# Side-chain changes in an antibody Fv modelled against a helix-turn-helix protein

The starting design is an antibody Fv set against a helix-turn-helix domain protein from Methanomassiliicoccales. Every structure and outcome here is a prediction, and none rests on binding measurements. Numbering runs sequentially along each chain.

Target sequence: MEIEEVAKALSSDTRLKILRLLAEGEASAVHVYKVYNERFSDRRERATIYRELEVLFKCNFLVKTYKEESKEIVYRLAARSINLDLIQMTACAGP

Starting design: VH: QVQLQQSGPELVRPGVSVKISCKGSGYTLTDDIIHWVKQSHAESLEWIGVIWLDDGTKNYNQKFKDKATMTVDISSSTAYLELARLTSEDSAIYYCARNFDFTLIMAYWGQGTLVTVSS VL: DIVMTQTPKFLLVSAGDKVTITCKASQSIDDNVTWYQQKPGQSPKLLIYYASSRAAGVPDRFTGSGYGTDFTFTISTVQAEDLAVYFCQQYYGDPLTFGGGTKVEIK

Predicted complex (target, then binder):
């Protein structure tokens, strides 16, 4: 991952809150939307949550899995951590 | 294959309401969405709003908030657009459109429903 | 509202010509642009999403590019069946908005 992509993804308060929710386990987009609005005072519209999930997915913070039994997509964190190398100006998934 | 079938054309007098249906076939996700779009003429497309098929959550373009009502029959996965107190300015083709994959992108479009308001 | 200013409004071209259409957004919308083709009597058809990704089954002659505010759609070698109105559309924010369209005619 490029450091610039990491910085852009983490520059949003909404995306940071979504990452906190997904740290507790995988969830569908609708579940993230509902839990976000239960837990945080800065309520977000459903379309906003879906857009932010897509940004996090495109930046490789999340992976998607199709659940056939429920016919839904669930998101989970792609990694526990990200290591920044300031000499090489790179970012990579940590352990 | 995803296909969207809309209800047939409407010819109505000013002041009445109409209700347009949009029913999809093919594989669907639990949280699929339907967009509604108005085409007044060949160069004028306007987004009316979006509705989620699983629970009826919706978001309107402010321009259409007092004109349009979107609903869904969850059991049949059919979306509806109701247009109130029609005037000649409401004469248009109305499209439904469905997202592809897990995005808000309008990928699959219905055939359109012509609404003609004549006095 | 995010305004999408699409130019030109009309193109009259010969088969084999290159067609170039531009859209300018009134604010940065990253790559959140779709391009649609609407042939006479038909519904819009998605050609391009994420500014440059072709939808399934779309021929290689259709391309898109851009990031931020300036977006370009190109038909490299126009064919007779490409007679249509073309629209850009942003999905970065609500309300979703369309460009004013470009009518492409083949002489």
């Amino acid at each position: 991952m490029e450091i610039e992509e990491v910085a852009k993804a983490l520059s949003s308060d909404t995306r940071l809150k979504i990452l906190r929710l997904l740290a507790e386990g995988e969830a569908s987009a609708v579940h993230v939307y509902k839990v976000y609005n239960e837990r945080f005072s800065d309520r977000r519209e459903r379309a906003t949550i879906y857009r932010e999930l897509e940004v996090l997915f495109k930046c490789n913070f999340l992976v998607k899995t199709y659940k056939e039994e429920s016919k839904e997509i669930v998101y989970r964190l792609a990694a526990r951590s990200i290591n920044l190398d300031l000499i090489q100006m790179t970012a990579c998934a940590g352990p | 294959q995803v296909q969207l079938q809309q209800s047939g054309p409407e010819l109505v007098r000013p002041g009445v309401s109409v209700k347009i249906s949009c029913k999809g076939s093919g594989y669907t996700l639990t949280d699929d969405i339907i967009h509604w779009v108005k085409q007044s003429h060949a160069e004028s497309l306007e987004w009316i709003g979006v509705i989620w098929l699983d629970d009826g959550t919706k978001n309107y373009n402010q321009k259409f908030k007092d004109k349009a009502t979107m609903t869904v029959d969850i059991s049949s996965s059919t979306a509806y657009l109701e247009l109130a107190r029609l005037t000649s300015e409401d004469s248009a083709i109305y499209y439904c459109a469905r997202n592809f994959d897990f995005t808000l992108i309008m990928a699959y479009w219905g055939q359109g429903t012509l609404v003609t308001v004549s006095s | 509202d995010i305004v999408m200013t699409q130019t030109p409004k009309f193109l009259l071209v010969s088969a084999g010509d290159k067609v170039t259409i531009t859209c300018k957004a009134s604010q940065s919308i990253d790559d959140n642009v779709t391009w649609y083709q609407q042939k006479p009597g038909q519904s819009p058809k998605l050609l391009i999403y994420y500014a440059s990704s072709r939808a399934a089954g779309v021929p290689d002659r259709f391309t898109g590019s851009g990031y931020g505010t300036d977006f370009t759609f190109t038909i490299s070698t126009v064919q007779a069946e490409d007679l249509a109105v073309y629209f850009c559309q942003q999905y970065y924010g609500d309300p979703l908005t369309f460009g004013g369209g470009t009518k492409v005619e083949i002489k």

The Fv lies along a target helix and the neighboring strands. In CDR-H1, heavy L29 rests on target Y66, heavy T30 hydrogen-bonds to the target K71 backbone, and heavy D31 bonds to target Y50. CDR-H2 gathers around target R46, while CDR-H3 reaches target I73 and R51. CDR-L3 also holds R51, and light D30, D31 and Y50 meet target K8, K58 and E54, respectively.

Each design is made from, and compared with, the best so far, called the incumbent.

## Heavy T57->I

Heavy T57->I ranks worse. The threonine, in CDR-H2, lies against target R46, and with isoleucine the complex cannot be placed reliably. A small polar side chain may suit this charged neighborhood better than a larger hydrocarbon.

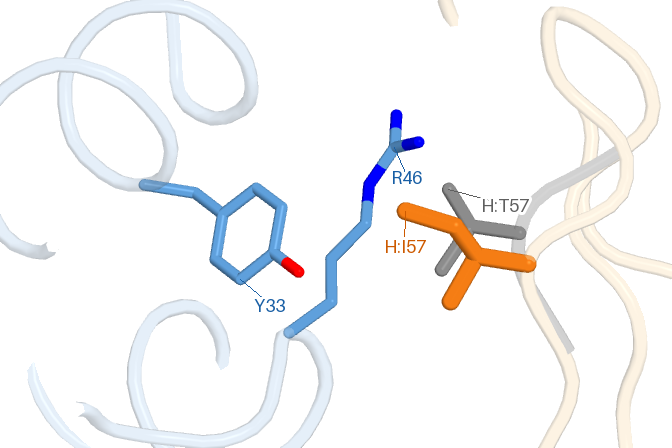
Heavy T57->I near target Y33 and R46, with the old side chain gray, the new one orange and target residues blue. These views use one predicted model apiece and draw its polar contacts as dashes; only those that persist from model to model count as bonds in the text.

## Heavy L104->V

Heavy L104->V brings a large predicted loss. This CDR-H3 leucine leans on target R51, whereas the valine design has no dependable binding geometry. Valine is shorter and branches nearer the backbone, so it may fail to reach the arginine.

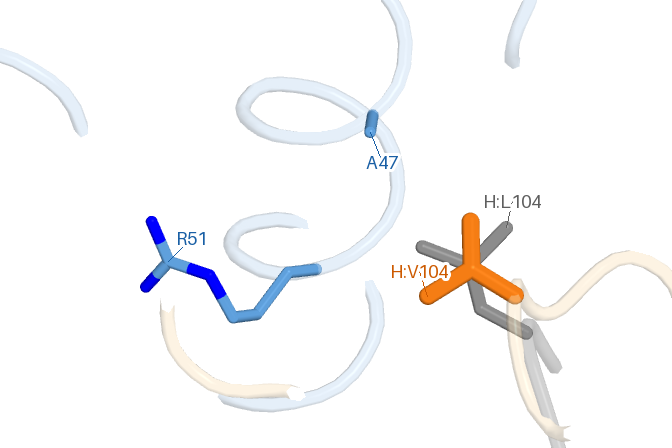
Heavy L104->V beside target A47 and R51.

## Light D94->N

Light D94->N is computed to be strongly unfavorable. The CDR-L3 aspartate forms a salt bridge with target R51 but also sits near the like-charged target E45. Asparagine keeps the shape without the charge, and the placement becomes uncertain, suggesting that the attraction outweighs the repulsion.

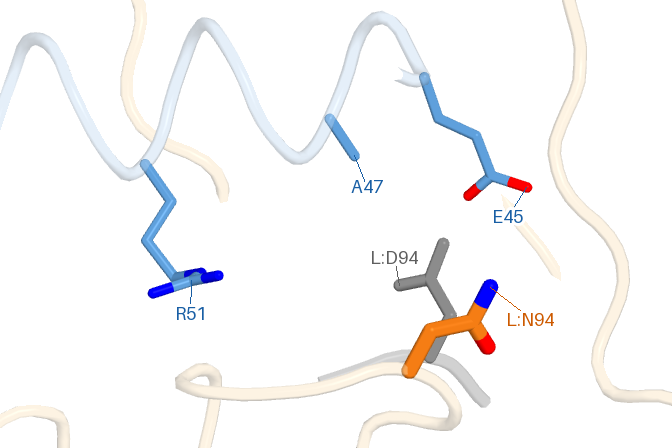
Light D94->N with target E45, A47 and R51.

## Heavy D54->Y / light D30->K

With heavy D54->Y / light D30->K, the modelled interaction gets much weaker. Heavy D54 pairs with target R46, and light D30, in CDR-L1, with target K8. Both acids are lost, a positive charge is introduced where K8 was bound, and no convincing complex emerges. Neither change can be blamed individually.

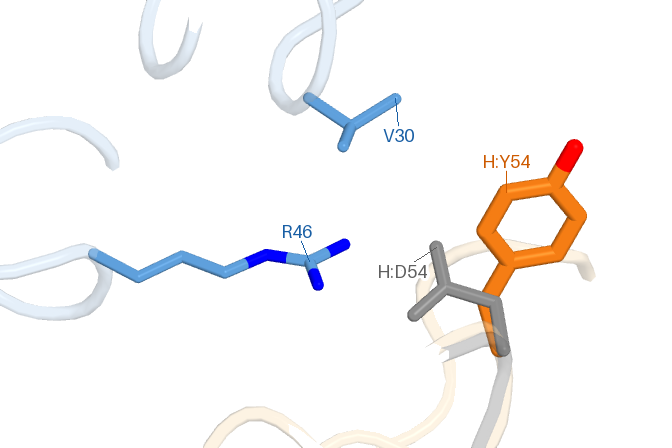
Heavy D54->Y, laid onto the incumbent's pose, near target V30 and R46.

## Heavy W52->I / light G93->Q

Heavy W52->I / light G93->Q ranks far worse. The CDR-H2 tryptophan covers target R46 and A47, while the CDR-L3 glycine only grazes target R51. The new design yields no trustworthy pose. Losing the broad ring is a plausible cause, although the glutamine may contribute.

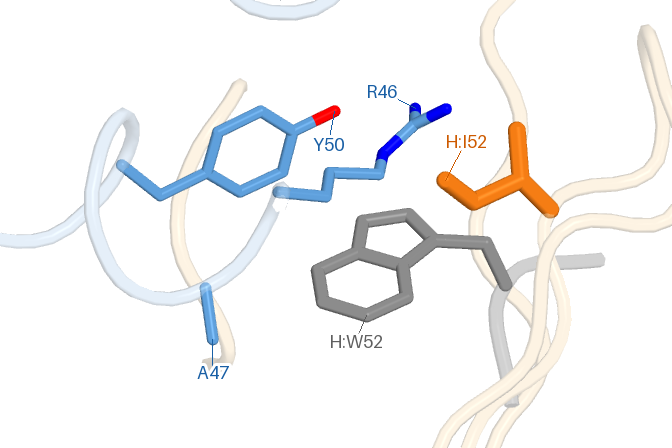
Heavy W52->I beside target R46, A47 and Y50.

## Light L96->Q

Light L96->Q gives a predicted gain and enters the incumbent. Leucine and glutamine alike make only marginal contact with target R51 from CDR-L3. An amide may be better suited near a charged group, but the contacts do not explain the gain.

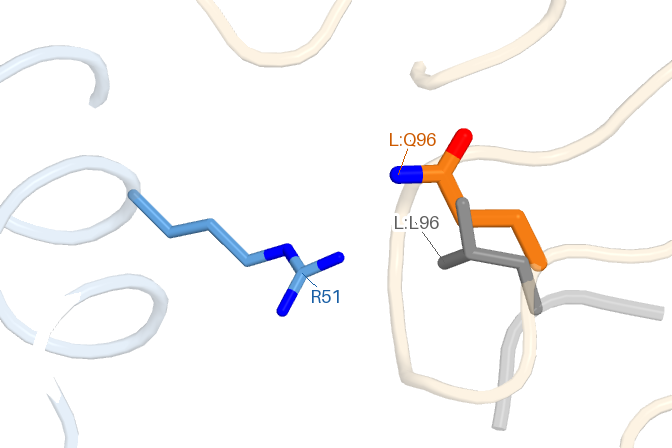
Light L96->Q near target R51.

## Light Y91->S

Light Y91->S ranks better and is carried forward with light Q96. This CDR-L3 position hydrogen-bonds to target R51 through its backbone both before and after the change, so the ring appears dispensable. A smaller side chain might let the loop settle more easily, though no new contact shows this.

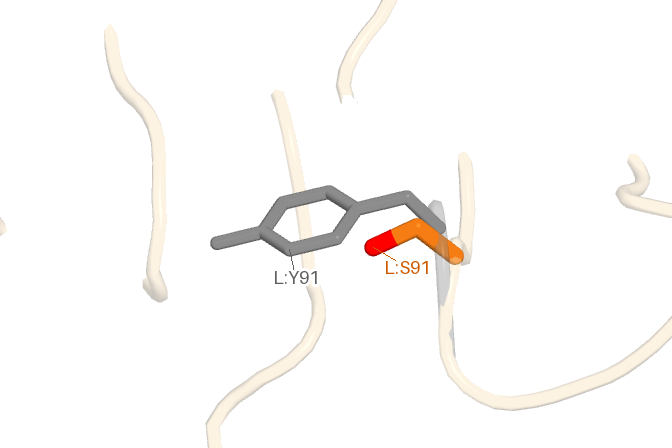
Light Y91->S, with no target residue close enough to be drawn.

## Light Y92->K

Light Y92->K leaves the ranking about level and is not kept. The tyrosine's backbone hydrogen bond to target R51 gives way to a glancing contact. The other groups around the arginine may be enough to hold it.

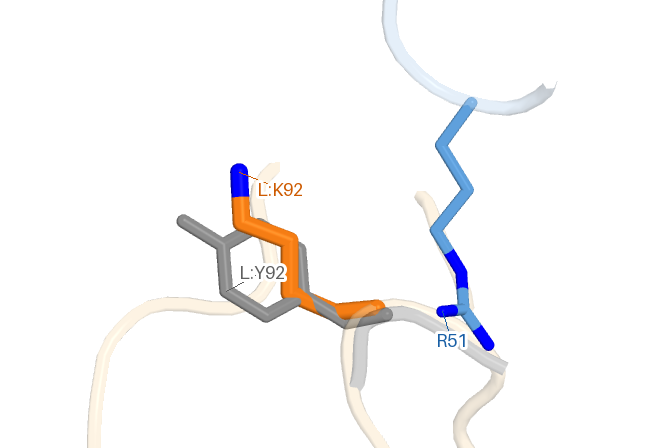
Light Y92->K near target R51.

## Light D30->N

Light D30->N is computed to be roughly neutral, so the incumbent stands. The salt bridge to target K8 disappears, and the asparagine finds no lasting partner. Elsewhere, heavy D31 pairs with target R46, and heavy D31 and I33 press against target Y50. Either these contacts compensate or the K8 bridge adds little.

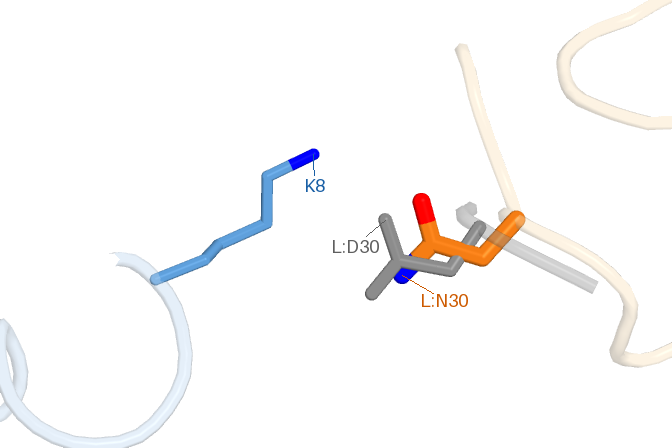
Light D30->N near target K8.

## Heavy L29->Q

The modelled interaction hardly changes with heavy L29->Q, and the leucine stays. Glutamine gives up the nonpolar contact with target Y66 and merely brushes target K71, while heavy D31 gains packing against target Y50. This CDR-H1 position seems to tolerate a polar side chain.

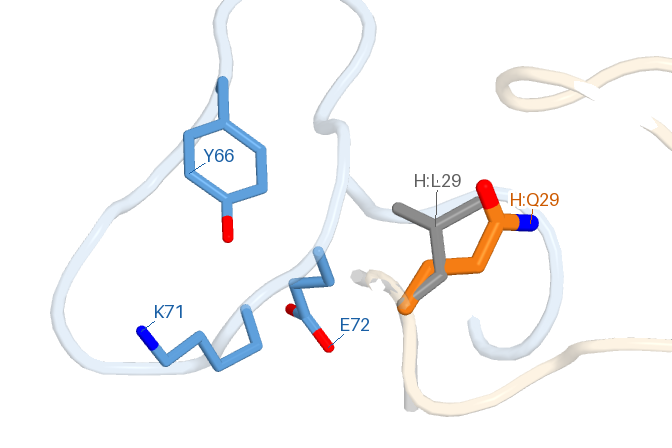
Heavy L29->Q among target Y66, K71 and E72.

## Heavy W52->E

Heavy W52->E produces a large predicted loss. Glutamate could in principle pair with target R46, yet the ring's contacts with R46 and A47 are gone and the model finds no reliable arrangement. Together with the isoleucine design, this suggests that the position needs a broad, flat surface that neither a charge nor a smaller hydrophobe supplies.

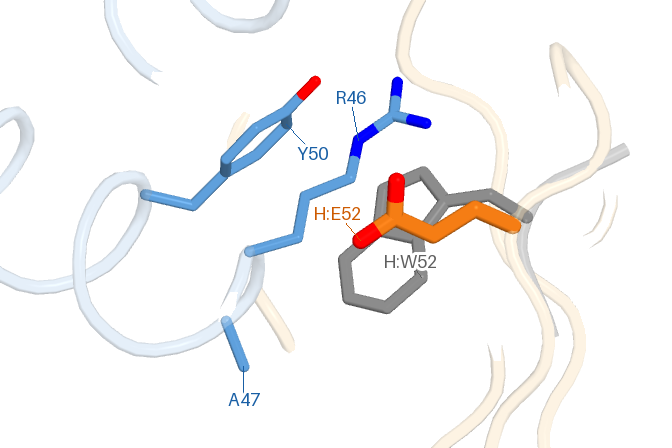
Heavy W52->E, laid onto the incumbent's pose, with target R46, A47 and Y50.

## Light D30->Y / light G93->W

Light D30->Y / light G93->W is computed to be unfavorable. The tyrosine trades the target K8 salt bridge for a hydrogen bond to target R15, and the tryptophan makes no persistent target contact where glycine skimmed R51.

The Fv also shifts. Heavy D31 gains contacts with target R46 and Y50, and heavy N59 packs against target E45. However, the backbone bond between heavy T30 and target K71 is lost, as are heavy L104's contact with target R51 and light Y50's bond to target E54. The added bulk may displace the Fv, but the two changes cannot be separated.

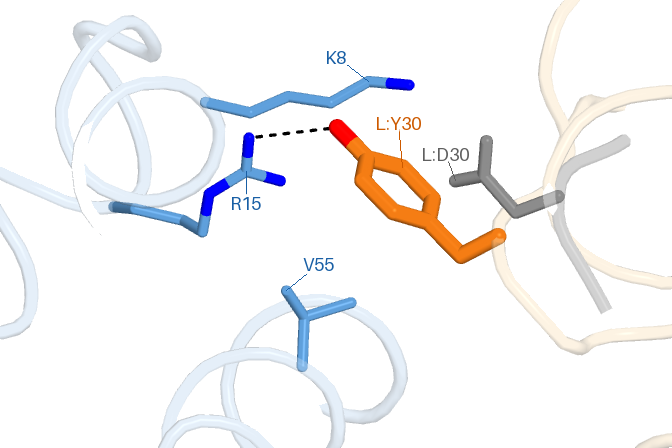
Light D30->Y with target K8, R15 and V55.

## Light Y92->F

Light Y92->F ranks about the same and is not adopted. Phenylalanine preserves the backbone hydrogen bond to target R51, so the hydroxyl seems unnecessary. With lysine also tolerated, the side chain here appears to matter little.

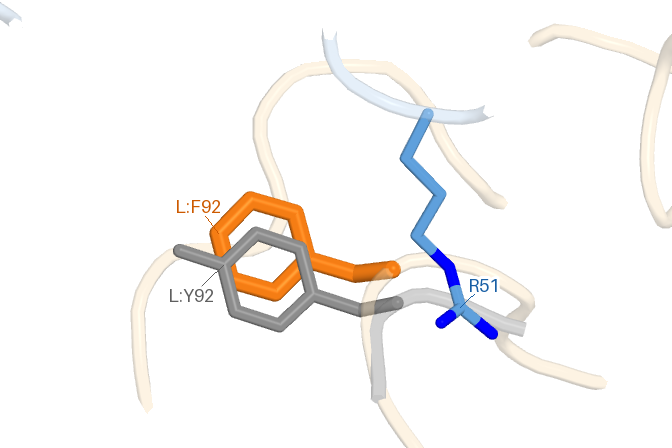
Light Y92->F near target R51.

## Heavy F102->N / light G93->E

With heavy F102->N / light G93->E, the modelled interaction gets much stronger, and both changes join the incumbent. In CDR-H3, the phenylalanine lies against target I73. Asparagine keeps that contact, adds packing against target Y50 and hydrogen-bonds to target Y75. Heavy L29 now also reaches target E72 and I73, and heavy D31 settles against target Y50.

Light E93, like the glycine, stays at the fringe of target R51, although its charge could help from a distance. The contacts point toward the asparagine, whose amide suits a tyrosine-lined patch, but neither change is tested alone.

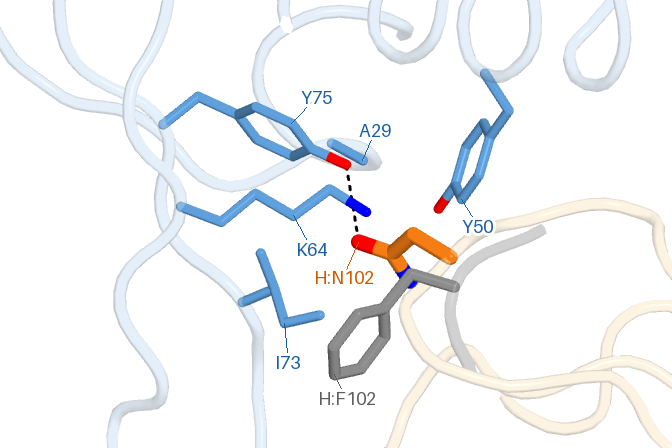
Heavy F102->N among target A29, Y50, K64, I73 and Y75.

## Light S91->T

Light S91->T makes no clear difference to the ranking, and serine is retained. The backbone hydrogen bond to target R51 persists, and the extra methyl group appears to be accommodated.

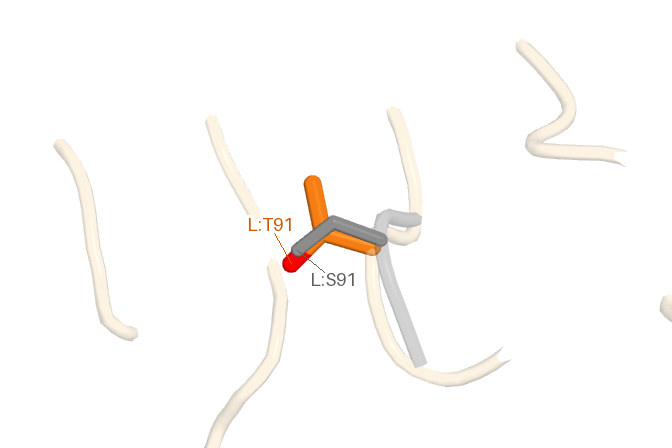
Light S91->T, with no target residue near enough to be shown.

## The best design and what the predictions favor

The best design carries heavy F102->N / light Y91->S / light G93->E / light L96->Q. It ranks far better than the start, and its interface is predicted with confidence.

Best design: VH: QVQLQQSGPELVRPGVSVKISCKGSGYTLTDDIIHWVKQSHAESLEWIGVIWLDDGTKNYNQKFKDKATMTVDISSSTAYLELARLTSEDSAIYYCARNFDNTLIMAYWGQGTLVTVSS VL: DIVMTQTPKFLLVSAGDKVTITCKASQSIDDNVTWYQQKPGQSPKLLIYYASSRAAGVPDRFTGSGYGTDFTFTISTVQAEDLAVYFCQQSYEDPQTFGGGTKVEIK

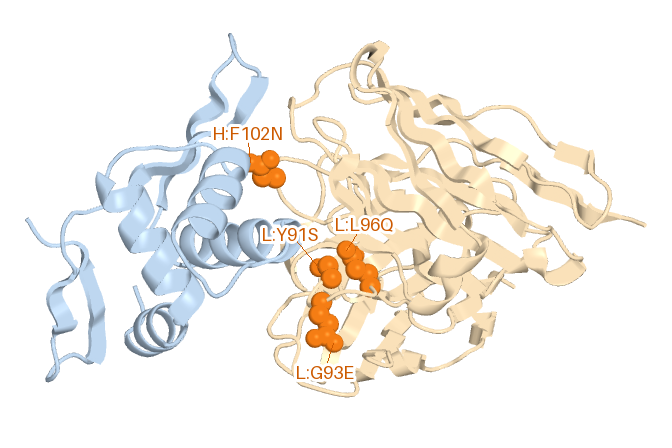
The whole final complex, with the target pale blue, the binder pale orange and side chains that differ from the start as orange spheres.

The predictions favor a binder that surrounds the target's helical arginines with both charge and packing. Target R46 takes tryptophan at heavy 52 and threonine at heavy 57, alongside aspartates at heavy 54 and 55 whose separate contributions are untested. Target R51 takes aspartate at light 94, leucine at heavy 104 and backbone hydrogen bonds from CDR-L3. Nearby, serine or threonine is favored at light 91 and glutamine at light 96.

On the target strands, heavy T30 bonds to the K71 backbone, and heavy N102 links I73 and Y75 to the helical Y50. That asparagine is favored in combination with light E93. Heavy 29, light 92 and light 30 accept some substitutions with little predicted effect.

The changes to avoid, on these predictions, are removing the ring at heavy 52, shortening heavy 104, neutralizing light 94 and placing isoleucine at heavy 57. Paired changes that take the acids from heavy 54 and light 30, or put large aromatics at light 30 and 93, are also disfavored.